Side-chain swaps in a minibinder against barstar

Target, a bacterial barstar (barnase inhibitor) domain-containing protein: MKDFYVGFEGEPEIRFVVNGVGVPEQVLRIWDGYFDAIVERIELESGQWTGLALPYHLHEGWYDGAPWKVPDLVHVLGQWRRIRTAGLSPQCLEVHAAVLELLNTAVECNAEVWISEE

Starting binder, 93 residues: MSKGEKKERQKRVEEVTKEEVKRLKKAFKELAKETDNEITKEVGKELTEKLVKKVERRSKYQDEPEEVEDLVDRYIFKIKMVMEYVDNKLKQQ

Co-folded model of the target and the binder:
């Protein structure tokens, strides 16, 4: 799994963790700035933040540092897939693709995904 | 870009960041007047304090002053939306 945090020591880190029966544990490390640039593009659905966007905007600091379990992976996968990527830096594009792949794997394997900020 | 040009650009970004932090704080004060709910005000205040720190951190990675201005515009919108969300949830109780 690619590491998108190298060179940002001292900055916030976002971690995606995949856990499931028969699935190797996968950890994705992301500099907060890459994550912010991508997630902020998730649009309102019927005037409301939903899926991943809601906890992102409500909980700057992700529940006092506790990992957050993604509740509806199929919805979140679709939400992530629909993010407009035009204008993202090459590094953000790689992060977007890596998260998309991780979410696809979790859905296909019926695994859990947990997000935390370190 | 020369080393001198990079320093001057960063100085301009730093100057704009100070003004934009003031604008963000002022925007929260105005939003707080639009609700009577003290829980909503406290949520908005805590979020604003976190977002001020985040503007200051993210501005170090911004190349142009207008990127900071755009960031603060998005943060003002976020504060408004979060406060409206909290107000709506409390009315449903």
């Amino acid at each position: 799994m690619k590491d998108f945090y190298v060179g940002f020591e001292g900055e916030p880190e976002i971690r995606f963790v995949v856990n499931g029966v028969g699935v190797p544990e996968q950890v994705l490390r992301i500099w907060d700035g890459y994550f912010d640039a991508i997630v902020e593009r998730i649009e309102l659905e019927s005037g409301q933040w939903t899926g991943l966007a809601l906890p992102y905007h409500l909980h700057e600091g992700w529940y006092d540092g506790a990992p957050w379990k993604v509740p509806d992976l199929v919805h979140v996968l679709g939400q992530w897939r629909r993010i407009r990527t035009a204008g993202l830096s090459p590094q953000c594009l790689e992060v977007h693709a890596a998260v998309l792949e991780l979410l696809n794997t979790a859905v296909e394997c019926n695994a859990e995904v947990w997000i935390s900020e370190e | 870009m020369s080393k001198g040009e990079k320093k001057e650009r960063q100085k301009r970004v730093e100057e704009v960041t100070k003004e934009e932090v003031k604008r963000l704080k002022k925007a929260f004060k105005e939003l707080a007047k639009e609700t009577d709910n003290e829980i909503t005000k406290e949520v908005g205040k805590e979020l604003t304090e976190k977002l001020v720190k985040k503007v200051e951190r993210r501005s170090k990675y911004q190349d142009e002053p207008e990127e900071v201005e755009d960031l603060v515009d998005r943060y003002i919108f976020k504060i408004k939306m979060v406060m409206e969300y909290v107000d709506n949830k409390l009315k449903q109780q």

The site has two parts. In the starting model, binder helix 2 lies against an acidic stretch of the target, including E11, D32 and D36, with P12 and W31 alongside. Helix 3 covers a more hydrophobic patch around target L44, W49, L54, H57 and L58. All structures and binding effects here are computed, not measured. Each mutant is compared with the working design, the best so far.

1. Y85W. Binder Y85, on helix 3, rests against target L54 and L58. Predicted binding is weaker. The tryptophan keeps L58 but not L54, and binder M81 leaves target L44, so the larger ring may fit this patch less well.

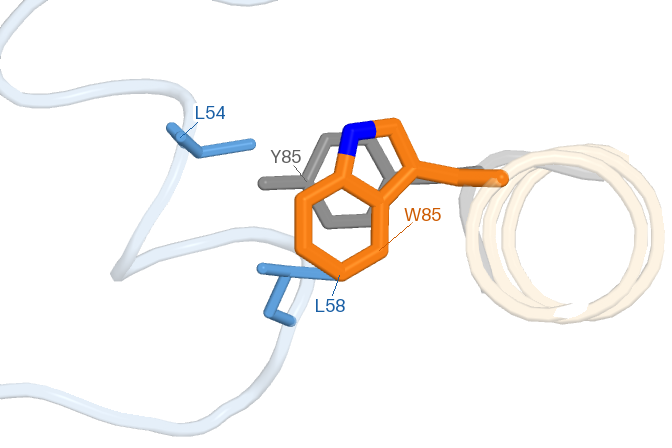
Y85W beside target L54 and L58, with the old side chain in gray, the new one in orange and target residues in blue. Only one of the repeated predictions is pictured each time, with dashes for its possible hydrogen bonds; a bond that most other predictions lack is treated as absent in the text.

2. Y61F+K78H+Y85L. Binder Y61 touches target E11 and W31, K78 lies on target W49 and H57, and Y85 covers the two leucines. The result is a large predicted loss. The binder shifts: F61 meets target G10 and E11, H78 hydrogen-bonds to target H57, and L85 moves to target W49. Broken salt bridges from binder R57 and R58 may contribute, but no single swap can be blamed.

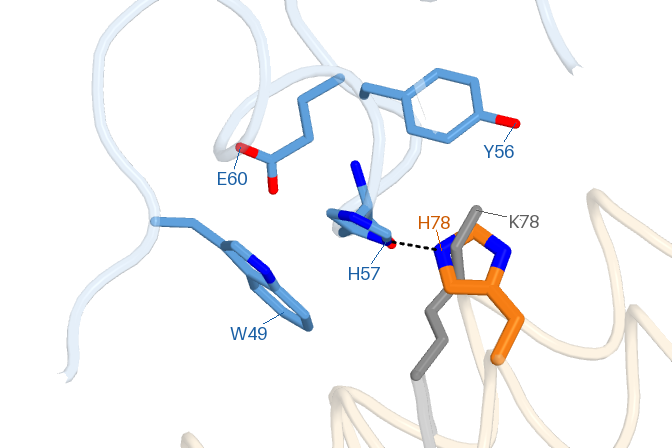
K78H with target W49, Y56, H57 and E60.

3. V82W. Binder V82 sits against target W49 and L58. This mutant comes out far behind in the prediction, with no reliable placement on the target. A space that suits valine probably cannot take an indole ring.

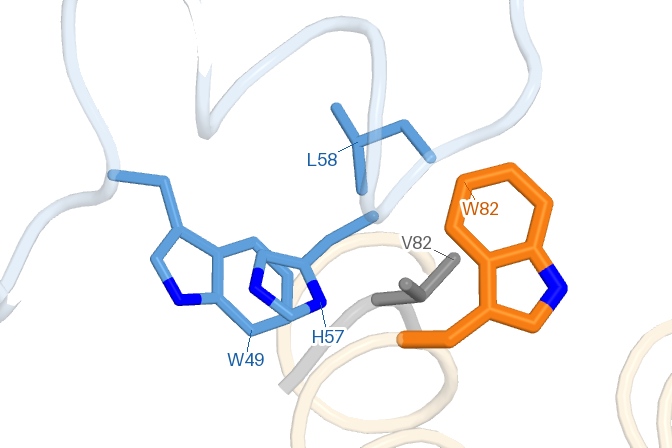
V82W with target W49, H57 and L58.

4. R58Y. Binder R58, on helix 2, forms salt bridges with target D36 and E40. The swap is expected to enhance affinity. In a shifted pose, the tyrosine lies against target E11, P12, W31 and D32, hydrogen-bonding to D32 and the G33 backbone. Binder K50 also reaches target H59 and D64. Covering proline and tryptophan while keeping polar partners seems worth more than the arginine's charge pairs. R58Y enters the working design.

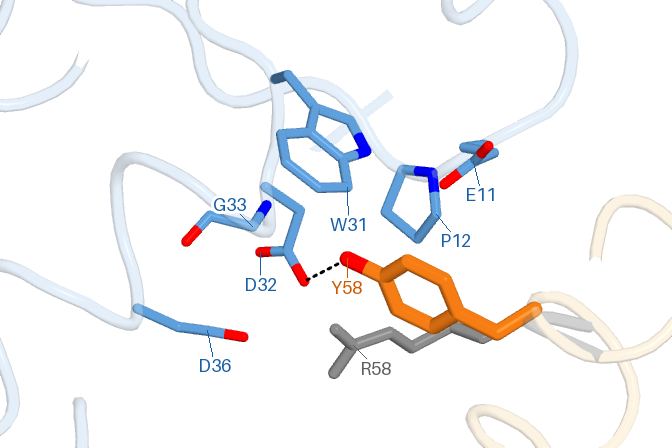
R58Y, with the old binder laid onto the new pose, among target E11, P12, W31, D32, G33 and D36.

5. Y58N. Binder Y58 now nestles against target E11, P12, W31 and D32. With asparagine there, predicted binding is much weaker. It only grazes P12, and binder R57 loses its hydrogen bonds to the target G10 and E11 backbone. A short polar group apparently cannot replace the ring's reach and surface.

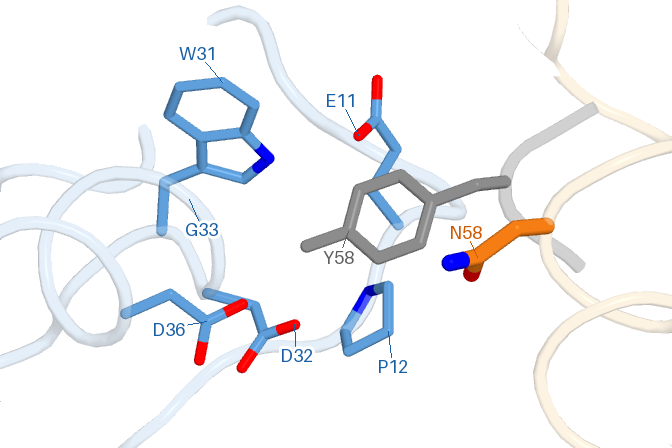
Y58N with target E11, P12, W31, D32, G33 and D36.

6. L71K. Binder L71, on helix 3, has no lasting contact with the target. The prediction shows a large loss. The lysine makes no steady contact either, yet binder Y58 loses target P12 and G33, and the salt bridge from binder K50 to target D64 breaks. The effect looks indirect; perhaps the leucine helps hold the binder's helices in register.

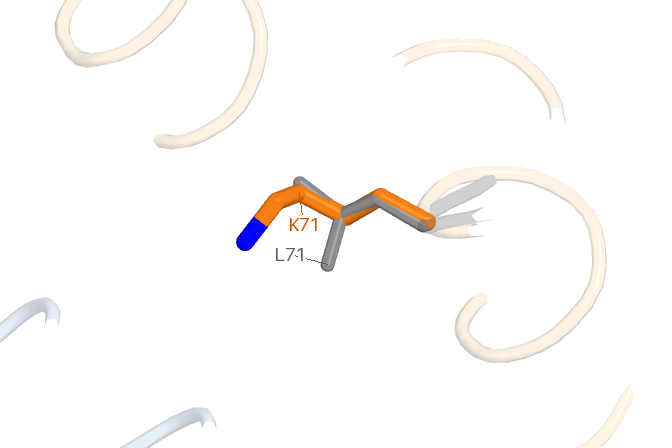
L71K, with the old binder laid onto the new pose and no target residue near enough to draw.

7. E84Q. Binder E84, also on helix 3, does not steadily touch the target. Predicted binding is essentially unchanged. Glutamine stays out of the interface too, so this charge seems to matter little. The working design keeps E84.

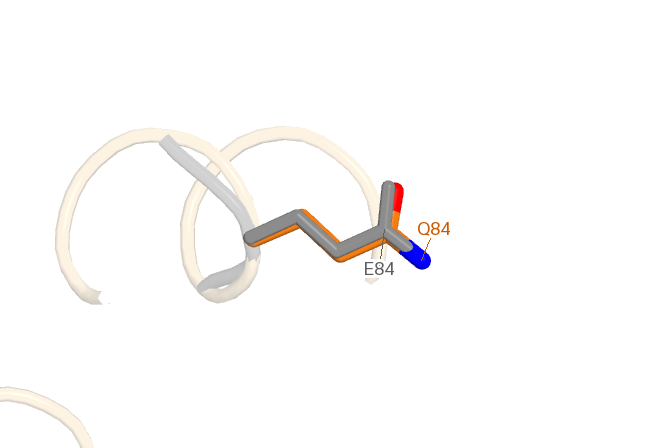
E84Q, with no target residue close enough to show.

8. M81A. Binder M81 leans on target W49 and H57. The mutant comes out about level in the prediction. Alanine only brushes W49, and binder K78 loses a hydrogen bond to target H57, suggesting that these contacts contribute little. M81 stays.

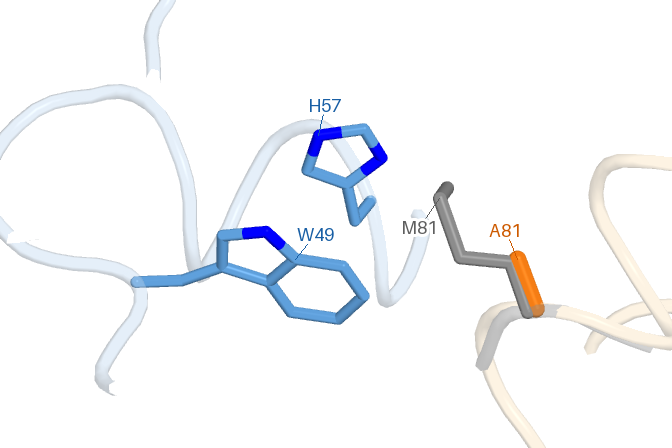
M81A beside target W49 and H57.

9. K54F+K78L+Y85R. Binder K54 pairs with target D32 and D36, and K78 hydrogen-bonds to target Y56 and H57. In the current pose, binder Y85 lies on target L44, Q48 and W49. Together the swaps are expected to reduce affinity sharply, and no dependable pose emerges. Removing polar partners and putting a charge on a hydrophobic patch are both plausible causes, which this mutant cannot separate.

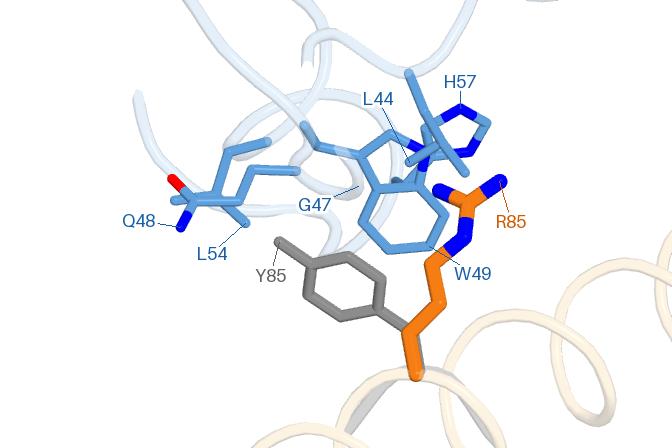
Y85R, laid onto the earlier design's pose, with target L44, G47, Q48, W49, L54 and H57.

10. R57S. Binder R57 lies along target E11 and P12 and hydrogen-bonds to the backbone of target G10, E11 and E118. A large predicted loss follows. Serine manages a hydrogen bond to E11, but the pose shifts, and binder L47 and K50 leave target H59. Arginine's length and spread of hydrogen-bond donors probably anchor helix 2.

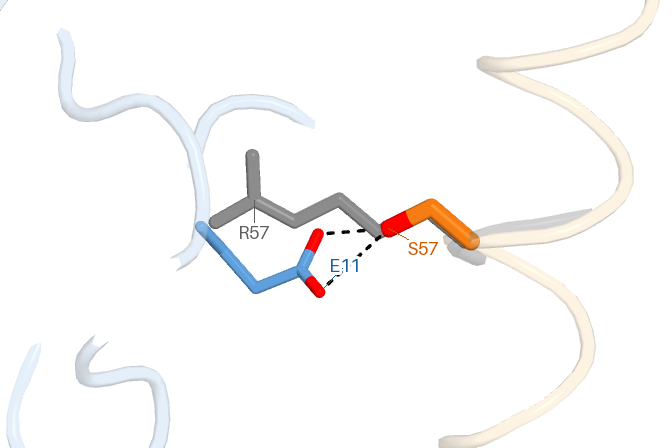
R57S beside target E11, with the old binder laid onto the new pose.

11. Y58L. Binder Y58 combines packing around target P12 and W31 with hydrogen bonds to D32 and G33. Leucine comes out far behind in the prediction. It keeps only W31, and the binder moves, losing its hold on target H59 and D64. Taken with the asparagine result, this suggests that neither a smaller hydrophobe nor a smaller polar group can do the tyrosine's job.

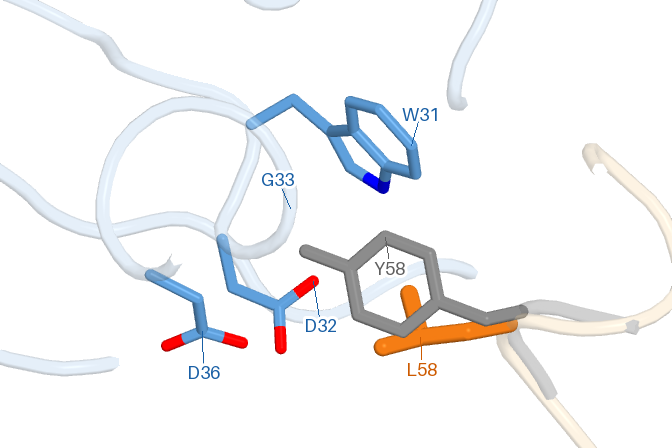
Y58L, with the old binder laid onto the new pose, near target W31, D32, G33 and D36.

12. Y61S+Y85Q+K89R. Binder Y61 covers target G10 and E11, Y85 packs around target W49 and bonds to its backbone, and K89 bonds to the target G47 backbone. Predicted binding is far weaker, and the complex cannot be modelled with confidence. Losing aromatic surface on both helices is a likely reason, though the individual effects are unknown.

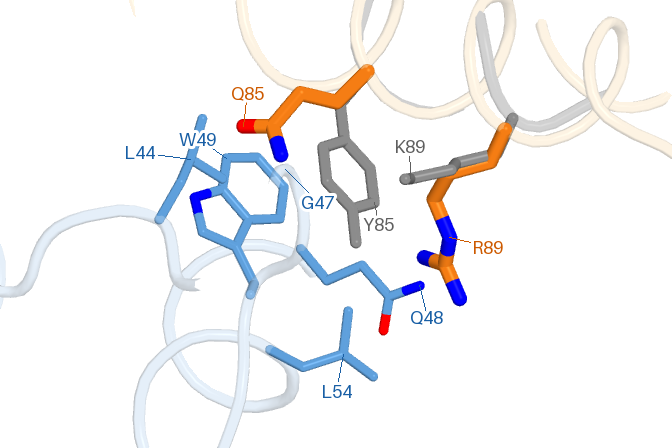
Y85Q and K89R, laid onto the earlier design's pose, with target L44, G47, Q48, W49 and L54.

13. L47F+K54R+Y61I. All are on helix 2: binder L47 touches target H59, K54 pairs with target D32 and D36, and Y61 rests on target G10 and E11. The set is expected to reduce affinity greatly, and it yields no trustworthy pose. Charge and broad hydrophobic character are preserved, so altered shape somewhere along this face may be responsible.

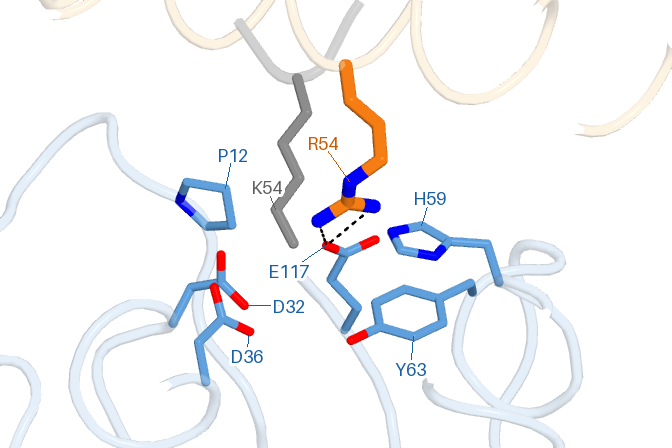
K54R among target P12, D32, D36, H59, Y63 and E117.

14. L47F+R57A+Y85F. Binder L47 meets target H59, R57 grips the backbone around target G10, and Y85 sits against target W49. The predicted loss is large, and the binder's placement is uncertain. Shortening R57 could be enough, given the serine result, so this says little about either phenylalanine.

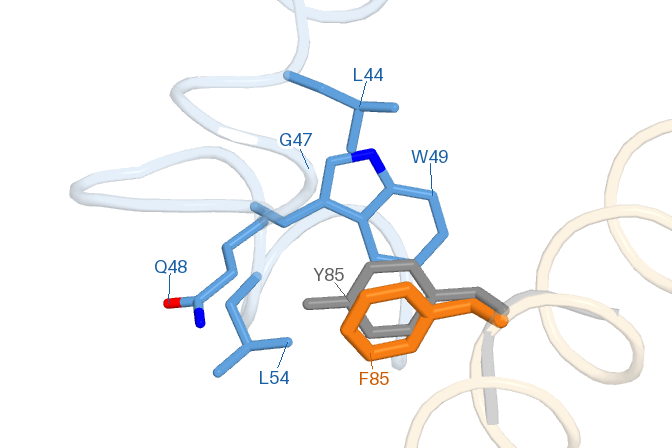
Y85F, laid onto the earlier design's pose, with target L44, G47, Q48, W49 and L54.

15. K29E+R74Y+D87E. Binder K29 is on helix 1, and R74 and D87 are on helix 3. None steadily touches the target in the working design, although R74 paired with target E40 at the start. This mutant comes out ahead in the prediction. Y74 packs against and hydrogen-bonds to E40, the new glutamates stay clear of the target, and binder Y58 gives up its bond to target G33. The E40 contact is the most visible explanation, but it is not tested alone. All three swaps are carried forward.

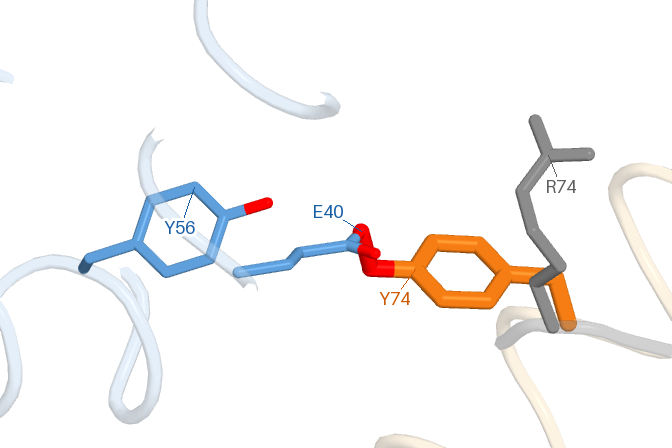
R74Y beside target E40 and Y56.

16. E19V+L71K+M81A. Binder E19, on helix 1, and L71 have no steady target partners, while M81 touches target W49 and H57. Predicted binding is much weaker. A81 only skims W49, V19 and K71 make no lasting contact, and binder Y58 comes off target E11 and P12. The earlier single swaps point toward L71K rather than M81A, with E19V's part unknown.

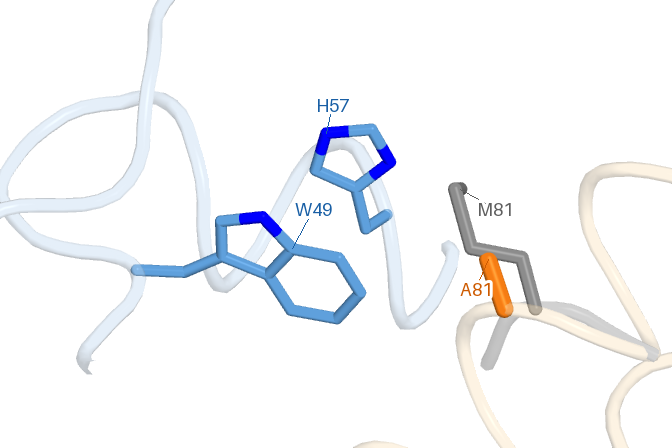
M81A with target W49 and H57.

17. L71K. Binder L71 still has no steady target contact in the current working design. On its own, the swap gives a large predicted loss. The lysine finds no target partner, while binder Y58 loses its packing on target E11 and P12 and its bond to target D32. L71K thus suffices for a setback like the previous one, again presumably by disturbing the binder's own packing.

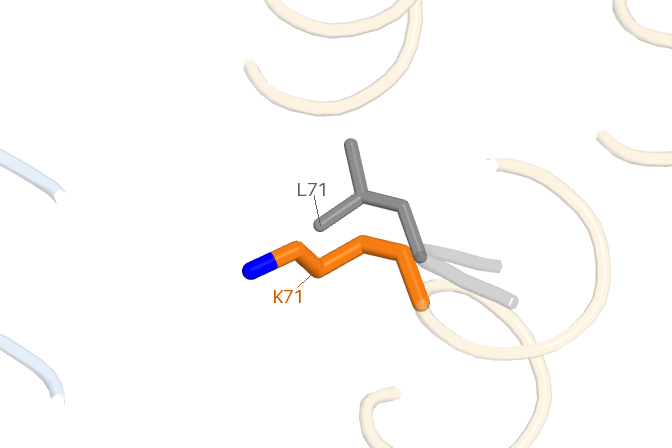
L71K, with no target residue within drawing range.

The best design is mutant 15, which carries K29E+R58Y+R74Y+D87E. It has a confidently modelled interface and a large predicted gain over the start.

Final sequence: MSKGEKKERQKRVEEVTKEEVKRLKKAFEELAKETDNEITKEVGKELTEKLVKKVERYSKYQDEPEEVEDLVDYYIFKIKMVMEYVENKLKQQ

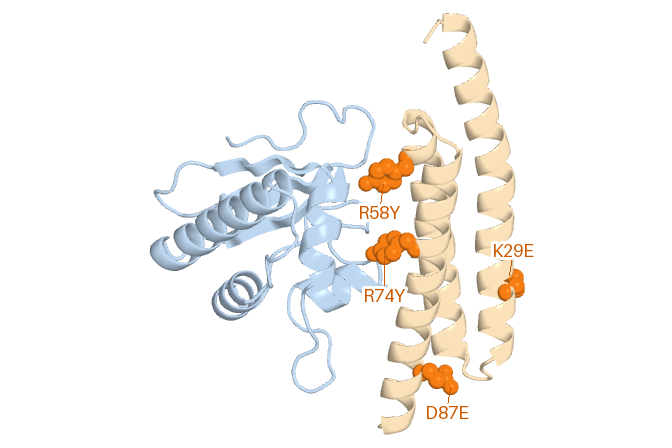
The final complex, with the target in pale blue, the binder in pale orange and the side chains that differ from the start as orange spheres.

On binder helix 2, the predictions favor tyrosine at 58, covering target P12 and W31 while bonding to D32, and arginine at 57, reaching the backbone of target G10, E11 and E118. Shorter side chains fare poorly at both. Binder L47, K50, K54 and Y61 complete this face, with the lysines pairing with target D64 and D32, though none is tested alone. Binder E46 sits near the like-charged target E60, a possible repulsion left unexplored.

On helix 3, they favor a compact hydrophobe at 82 and tyrosine at 85 against target W49, and disfavor tryptophan at either. Tyrosine at 74 appears to suit target E40, although its evidence comes from a combined swap. Binder positions 81 and 84 tolerate the changes tried, whereas 71 is best kept as leucine rather than lysine, despite lying outside the interface. Acidic as this target is, the predictions favor well-fitted rings and hydrogen bonds alongside positive charge.